# Mutating a minibinder against PAI 1

The target is protease synthase and sporulation negative regulatory protein PAI 1, from Actinomycetes.

Target sequence: MAAQTFPLACPPSVALEHIASFVDANLSTTRFAEYLADPRRAILGARDQGRIIGYAMLVRGIDRDDSAELSKLYVLAEFHGMGVASALMGAALATAAEWSVHRVWLGVNQKNVRAQRFYFKNGFTVSGTRMFQLGDHQEHDYVMTRAVTGRSAPTGVTWPAGTSSGSHQPASPR

Starting binder sequence: MRDLTKEEAIKFVKENNFELEIDSDGDIIGSQELPDGSEAELAFFKNKDGTFRAPPQQKYMIPKETYDKLMELLNQ

Predicted structure:
């Protein structure tokens, strides 16, 4: 895979429209610019021949929270299966290491086994579950967590069951 | 727990009635439609030395009886 990853900064409005056009229907260019300006968020883009083809967003915990949430991981459908999601994951984990957090966590739908497989391959394990009401039905997620590479991991470990901080994350298409 | 050879991983996928796929990373993937219409997925991730590992957290992705058989194999 030849895509390059890079930190996104507050780019010109044209770049914001490009990114927003492939993120999802509910995210405006204004909302995305707010994310880029937020010091607790890092947004990492993947680029192929000058085109942004995917992105990830990592959200740092506040105060004494030693974790970060992998809140978004998206790749354009035509670039699926080309290692772009793995490159974005690597960049997100490197950012977490720069922040000196101990853990990265995410939520994934319990029925999304393909996304779960991608996260297992990248060192995540199930640390809890959560239930989320959406309209007339319940959504059931696993909360998955991994240690940040290059820090001393706790020995003899109990991971928290059912972290209550909720985020809904689209499945990785891989 | 031990790593498996390619032949051992493929055999396990086939003997437990999973549909076999080898992806672009060389990982061995088994898929199976469950009676409730959902999908089970079994994965063996390729190591640098050409052997395959099966993370025990897969218990969330496959039927219990398949998981128990997998654990027996990995502990031989």
């Amino acid at each position: 895979m030849a895509a390059q990853t890079f930190p996104l900064a507050c780019p010109p409005s044209v770049a914001l429209e490009h990114i927003a056009s492939f993120v999802d229907a509910n995210l405006s260019t204004t909302r995305f610019a707010e994310y880029l300006a937020d010091p607790r968020r890092a947004i990492l883009g993947a680029r192929d021949q000058g085109r942004i083809i995917g992105y990830a967003m990592l959200v740092r915990g506040i105060d004494r929270d030693d974790s970060a949430e992998l809140s978004k991981l998206y790749v354009l459908a035509e670039f699926h299966g080309m290692g772009v999601a793995s490159a974005l994951m690597g960049a997100a984990l490197a950012t977490a290491a720069e922040w000196s957090v101990h853990r990265v966590w995410l939520g994934v739908n319990q029925k999304n086994v393909r996304a779960q497989r991608f996260y297992f391959k990248n060192g995540f394990t199930v640390s809890g579950t959560r239930m989320f009401q959406l309209g007339d039905h319940q959504e059931h997620d696993y909360v998955m967590t991994r240690a940040v590479t290059g820090r001393s991991a706790p020995t003899g470990v109990t991971w928290p069951a059912g972290t209550s901080s909720g985020s809904h994350q689209p499945a990785s298409p891989r | 727990m031990r790593d498996l050879t390619k032949e051992e991983a493929i055999k396990f996928v086939k003997e437990n009635n999973f549909e076999l796929e080898i992806d672009s990373d060389g990982d061995i993937i088994g898929s199976q439609e469950l009676p409730d219409g959902s999908e089970a997925e079994l994965a063996f991730f390729k190591n640098k030395d050409g052997t395959f590992r099966a993370p025990p957290q897969q218990k969330y992705m496959i039927p219990k009886e398949t998981y128990d058989k997998l654990m027996e194999l990995l502990n031989q």

Every structure and outcome here is a computed prediction, untested by experiment.

## Round 1: Asp27 to Ile and Ile29 to Val

On the binder's second strand, Asp27 forms a salt bridge with target Lys121, and Ile29 rests against target Arg117. Mutating Asp27 to Ile and Ile29 to Val has a negative predicted effect.

The variant cannot be placed reliably on the target. Losing the charge that pairs with the lysine is a plausible cause, though the mutations are not tested separately. The starting design remains the running best.

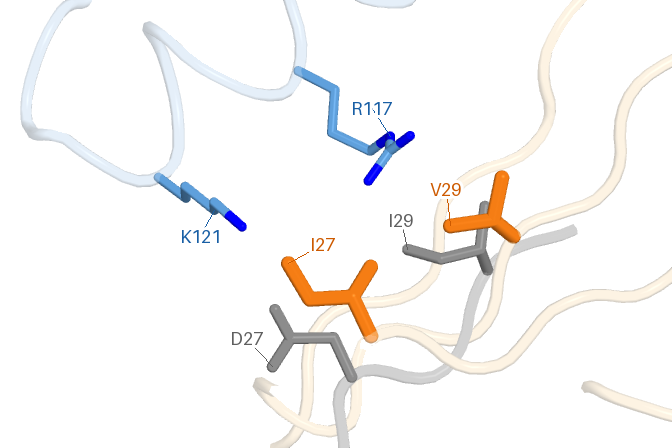
Asp27 to Ile and Ile29 to Val near target Arg117 and Lys121, with old side chains gray, new ones orange and target residues blue. In every panel, a dashed line is a polar contact in that particular model; the text counts only contacts that most of the models share.

## Round 2: Asp27 to Asn and Tyr60 to Gln

Binder Asp27, the partner of target Lys121, becomes Asn, while Tyr60, a loop residue lying against target Val126 and Tyr142, becomes Gln. Predicted binding is reduced.

No dependable complex emerges. Asn keeps the shape of Asp without its charge, and Gln lacks the broad aromatic face of Tyr, so either loss could matter.

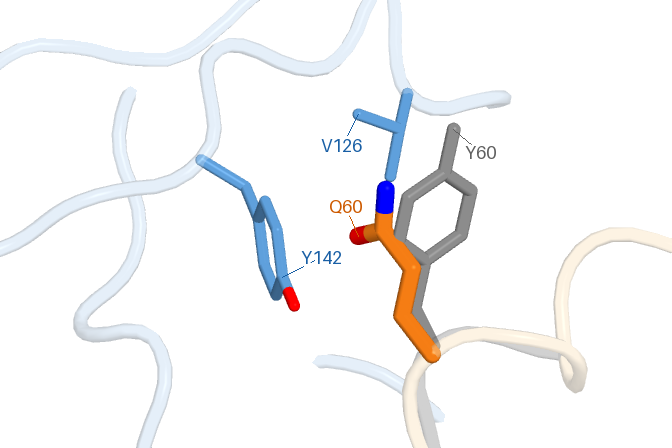
Tyr60 to Gln, overlaid on the earlier design's pose, with target Val126 and Tyr142.

## Round 3: Ile10 to Glu and Ile29 to Val

Ile10, in the binder's first helix, has no lasting contact with the target, whereas Ile29 touches target Arg117. With Ile10 to Glu and Ile29 to Val, the design is more likely to bind, by the model, and becomes the running best.

Val29 still meets the arginine, Glu10 makes no steady contact, and binder Met61 now reaches target Val113. The smaller valine may let the surfaces settle differently, but the contacts do not show which mutation helps.

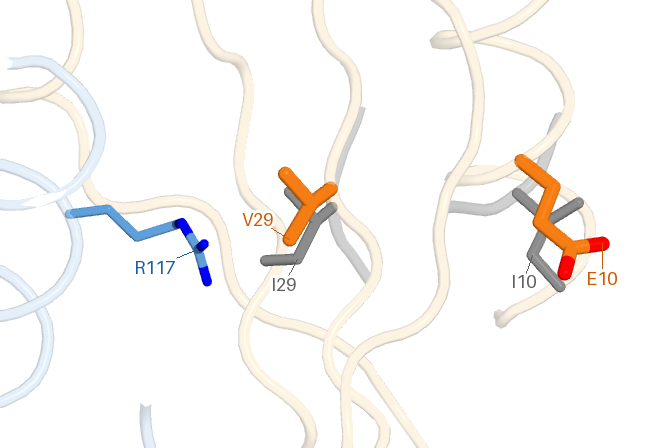
Ile29 to Val and Ile10 to Glu, with target Arg117.

## Round 4: Asp27 to Phe and Glu41 to Asp

Glu41, on the binder's third strand, lies against target Val113 and Arg117 and forms a salt bridge with the latter. It is shortened to Asp, and binder Asp27, paired with target Lys121, becomes Phe. The result is far inferior by the score.

The binder's placement becomes uncertain. Phe cannot form a salt bridge and Asp has less reach than Glu, so contacts with both basic residues may suffer at once.

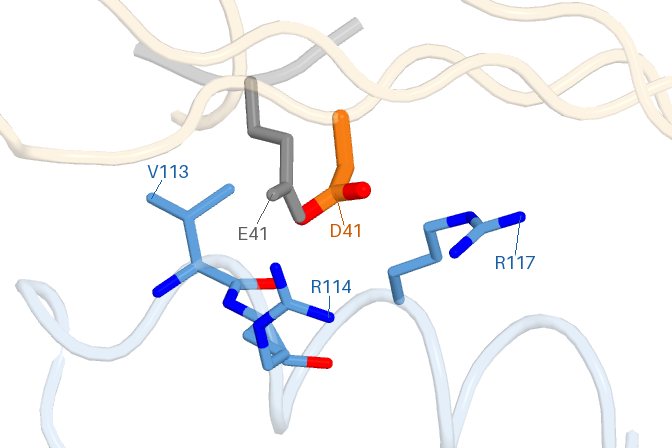
Glu41 to Asp, with target Val113, Arg114 and Arg117.

## Round 5: Ser24 to Thr and Asp25 to Tyr

In the loop between the binder's first two strands, Ser24 grazes target Gly81 and Asp25 makes a salt bridge to target Lys121. Changing Ser24 to Thr and Asp25 to Tyr is expected to hurt badly.

There is no trustworthy arrangement to inspect. The pair removes a negative charge beside the lysine and adds bulk to a short loop, and either could be costly.

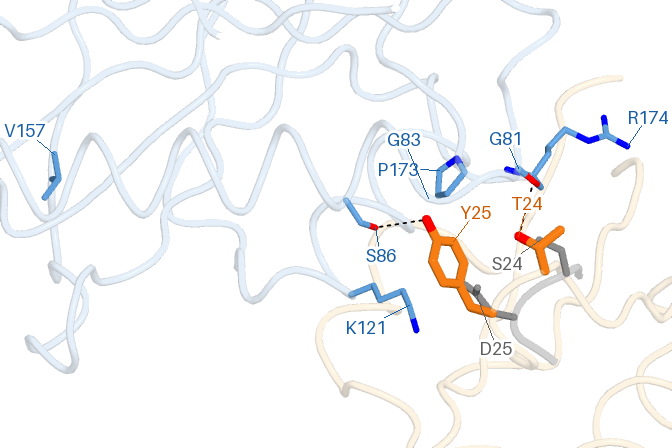
Asp25 to Tyr and Ser24 to Thr, with target residues including Gly81 and Lys121.

## Round 6: Val29 to Ile and Tyr60 to Glu

Binder Val29, against target Arg117, returns to Ile, and Tyr60, against target Val126 and Tyr142, becomes Glu. The predicted effect is negative.

Ile29 keeps the arginine contact, but Glu60 only brushes Tyr142. The loop's contacts shift: binder Gln57 leaves target Phe120 and Thr125, binder Pro56 picks up Thr125, and binder Met61 trades target Val113 for Val126 and Tyr142. Together with round 2, this suggests that the patch prefers an aromatic ring to a flexible polar side chain, although neither round isolates position 60.

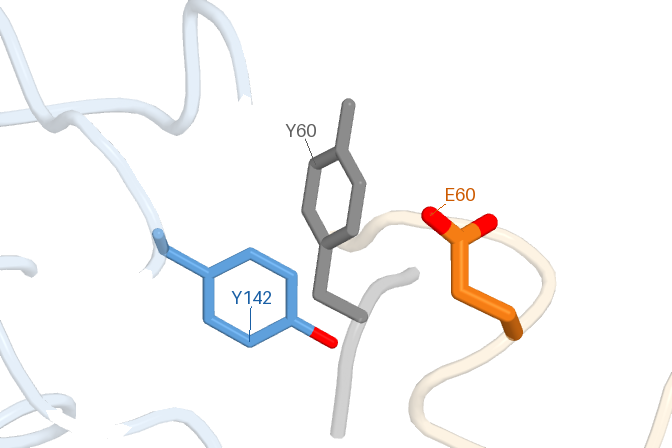
Tyr60 to Glu beside target Tyr142, with the old binder overlaid on the new pose.

## Round 7: Asp27 to Leu and Glu41 to Gln

Binder Asp27 and Glu41 form salt bridges with target Lys121 and Arg117, respectively. With Asp27 to Leu and Glu41 to Gln, predicted binding is sharply reduced.

The model finds no convincing fit. Every replacement of Asp27 so far belongs to a poorer design, which points to a need for its charge, but each comes with a second mutation.

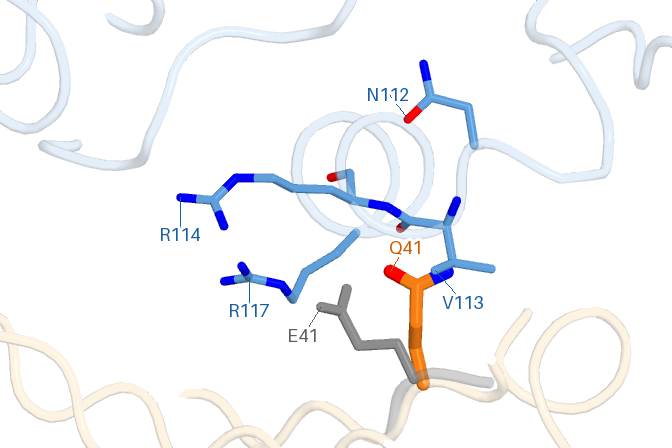
Glu41 to Gln, overlaid on the earlier design's pose, with target Asn112, Val113, Arg114 and Arg117.

## Round 8: Val29 to Ile and Gln57 to Ile

Gln57 sits in a binder loop against target Phe120 and Thr125, and Val29 touches target Arg117. Both become Ile. By the model, this variant is much less likely to bind.

Its position on the target is unresolved. Ile branches close to the backbone and has no amide, so it may fit poorly where Gln57 sits, though position 29 could share the blame.

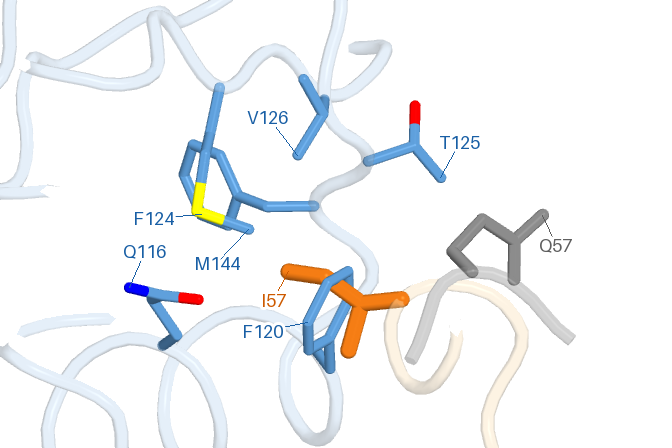
Gln57 to Ile, overlaid on the earlier design's pose, with target residues including Phe120, Thr125 and Val126.

## Round 9: Gln57 to Met

Binder Gln57, the neighbor of target Phe120 and Thr125, changes to Met with no other mutation. The design is inferior by the score.

Again the complex is too uncertain to read. Met is similar to Gln in length and flexibility, which suggests that the polar amide itself contributes.

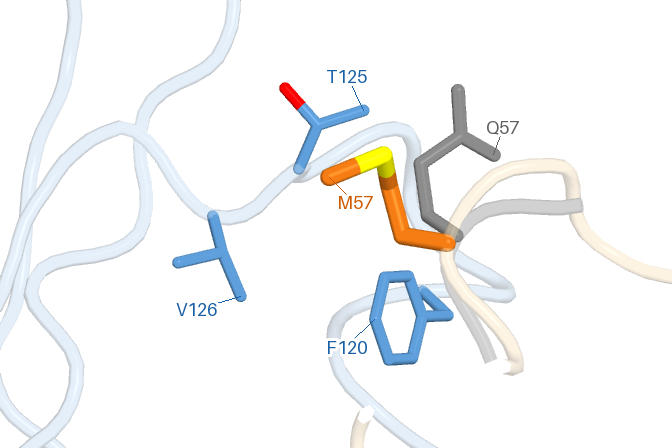
Gln57 to Met, with target Phe120, Thr125 and Val126.

## Round 10: Ser24 to Leu and Phe45 to Met

Phe45, on the binder's third strand, lies across Arg117, Phe120 and Lys121 of a target helix, while Ser24 lightly touches target Gly81. The predicted effect of Ser24 to Leu with Phe45 to Met is strongly negative.

No reliable binding mode appears. Flexible Met may cover the helix less well than a flat ring, and Leu may crowd the loop.

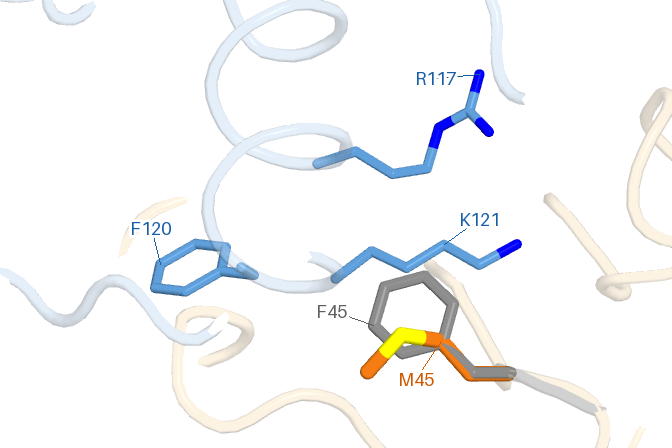
Phe45 to Met, overlaid on the earlier design's pose, with target Arg117, Phe120 and Lys121.

## Round 11: Gln57 to Tyr and Gln58 to Leu

Binder Gln57 contacts target Phe120 and Thr125, and the adjacent Gln58 just skims Phe120. They become Tyr and Leu, respectively. This combination is expected to hurt greatly.

The model cannot settle on a placement. Adding hydrophobic surface near a phenylalanine can look attractive, but the result again fits a specific role for the Gln57 amide, with the part played by Leu58 unknown.

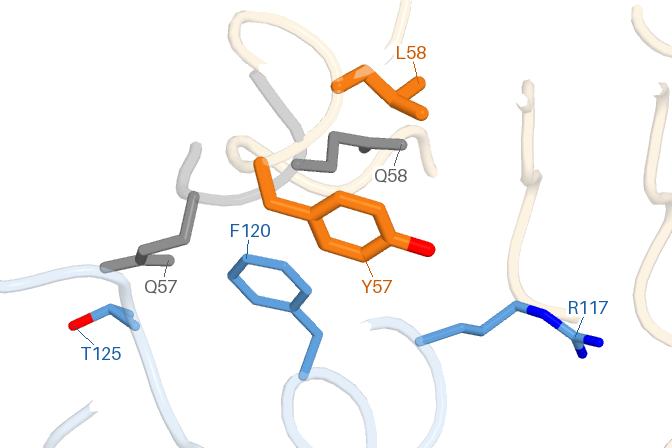
Gln57 to Tyr and Gln58 to Leu, with target Arg117, Phe120 and Thr125.

## Round 12: Ala43 to Ile and Phe45 to Tyr

On the binder's third strand, Ala43 touches target Arg117, and Phe45 touches target Arg117, Phe120 and Lys121. Mutating Ala43 to Ile and Phe45 to Tyr leaves predicted binding greatly reduced.

No credible complex results. Both side chains grow where the binder already meets the helix, so crowding is a reasonable guess. The round 3 design is still the running best.

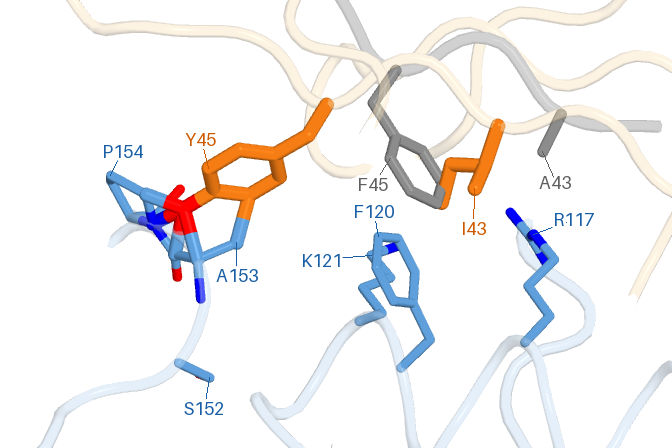
Phe45 to Tyr and Ala43 to Ile, with target residues including Arg117, Phe120 and Lys121.

## Round 13: Glu41 to Gln and Pro63 to Ser

Binder Glu41, which touches target Val113 and forms a salt bridge with target Arg117, becomes Gln. Pro63, a binder loop residue with no persistent target contact, becomes Ser. The variant is far superior by the score and takes over as the running best.

Gln41 replaces the salt bridge with a hydrogen bond to Arg117 and rests against target Val113 and Arg114. Ser63 makes no steady contact, but removing proline could let the nearby loop adjust, so neither mutation can take sole credit. A charge at position 41 appears dispensable, which makes Asp27 to Leu the likelier culprit in round 7.

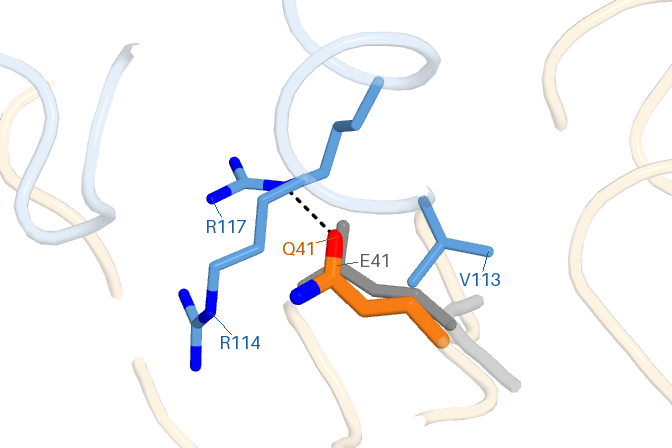
Glu41 to Gln, with target Val113, Arg114 and Arg117.

## Round 14: Gln57 to Ile

In the running best, binder Gln57 lies against target Phe120, Thr125 and Val126 and hydrogen bonds to the Val126 backbone. Gln57 to Ile, on its own, has a large negative predicted effect.

Ile57 keeps only the Phe120 contact. Binder Ala43 loses target Arg117, and binder Met61 loses target Gln116 and Phe120. A new salt bridge from binder Asp23 to target Lys121 and a contact from binder Pro56 to Phe120 do not compensate. The amide probably anchors the loop to the target backbone, a job that would suit Ile, Met and Tyr poorly.

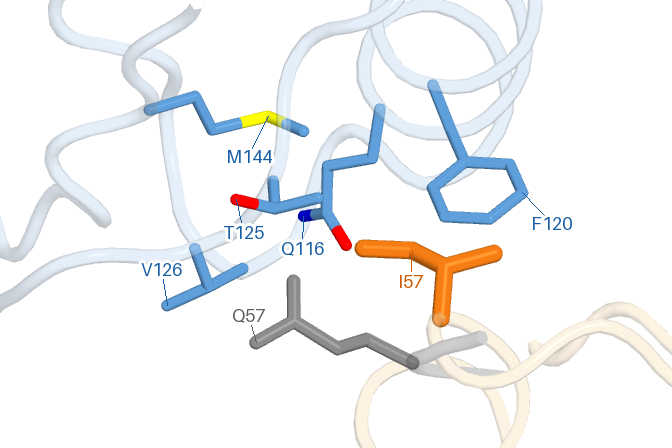
Gln57 to Ile, with target residues including Gln116, Phe120, Thr125 and Val126.

## Round 15: Ser24 to Pro and Ser38 to Thr

Binder Ser24 grazes target Gly81, and Ser38, on the third strand, brushes target Lys111. With Ser24 to Pro and Ser38 to Thr, the design is far less likely to bind, by the model.

Pro24 still skims Gly81 and Thr38 sits more firmly against Lys111, so the contacts do not explain the drop. One possibility is that proline strains the loop that presents the neighboring aspartates.

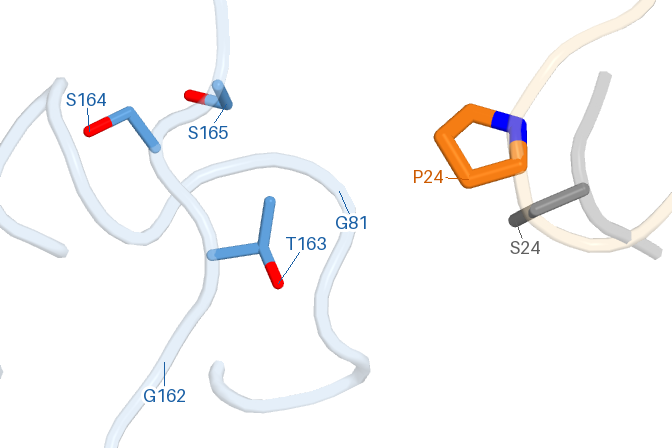
Ser24 to Pro, with target residues including Gly81.

## Round 16: Pro56 to Lys

Binder Pro56, in the loop just before Gln57, has no stable contact with the target. When it changes to Lys, predicted binding is improved, and the mutation is kept.

Lys56 makes no steady contact either, but binder Tyr60 now also touches target Phe120. The benefit is probably indirect, with a less constrained backbone letting the loop seat its aromatic ring better.

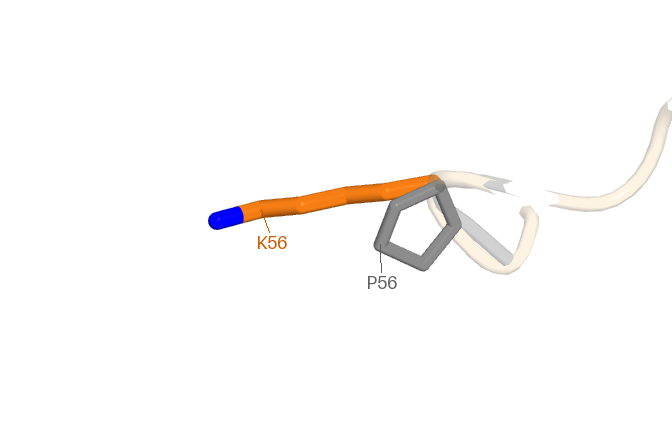
Pro56 to Lys, with no target residue near enough to be drawn.

## The final design

The best design overall comes from round 16 and carries Ile10 to Glu, Ile29 to Val, Glu41 to Gln, Pro56 to Lys and Pro63 to Ser. Its predicted binding is greatly improved over the start, and its interface is modelled with confidence.

Final binder sequence: MRDLTKEEAEKFVKENNFELEIDSDGDIVGSQELPDGSEAQLAFFKNKDGTFRAPKQQKYMISKETYDKLMELLNQ

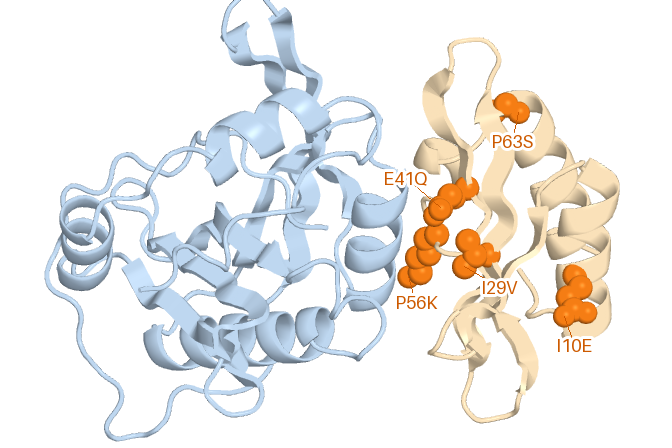
The whole final complex, with the target pale blue, the binder pale orange and side chains that differ from the start as orange spheres.

## What this target wants from a binder

The predictions favor acidic side chains around the target's basic helix: binder Asp23 pairs with target Arg117, and binder Asp25 and Asp27 with target Lys121. At binder position 41, a neutral Gln that hydrogen bonds to Arg117 serves well. Compact Val29 and Ala43 on the binder meet the same arginine, while Phe45 and Met61 supply nonpolar cover extending to target Phe120.

In the binder's loops, the model prefers the Gln57 amide against the backbone of target Val126, aromatic Tyr60 against target Phe120, Val126 and Tyr142, and small, polar Ser24, which ends up hydrogen bonded to the backbone of target Gly81. Replacing a proline beside the contact residues can also help, as at position 56.

The clearest thing to avoid is a hydrophobic replacement for binder Gln57. Paired mutations also argue, less directly, against removing the charges at binder positions 25 and 27, giving up the rings at 45 and 60, enlarging 43 and 45 together, or putting a bulkier or more rigid residue at 24.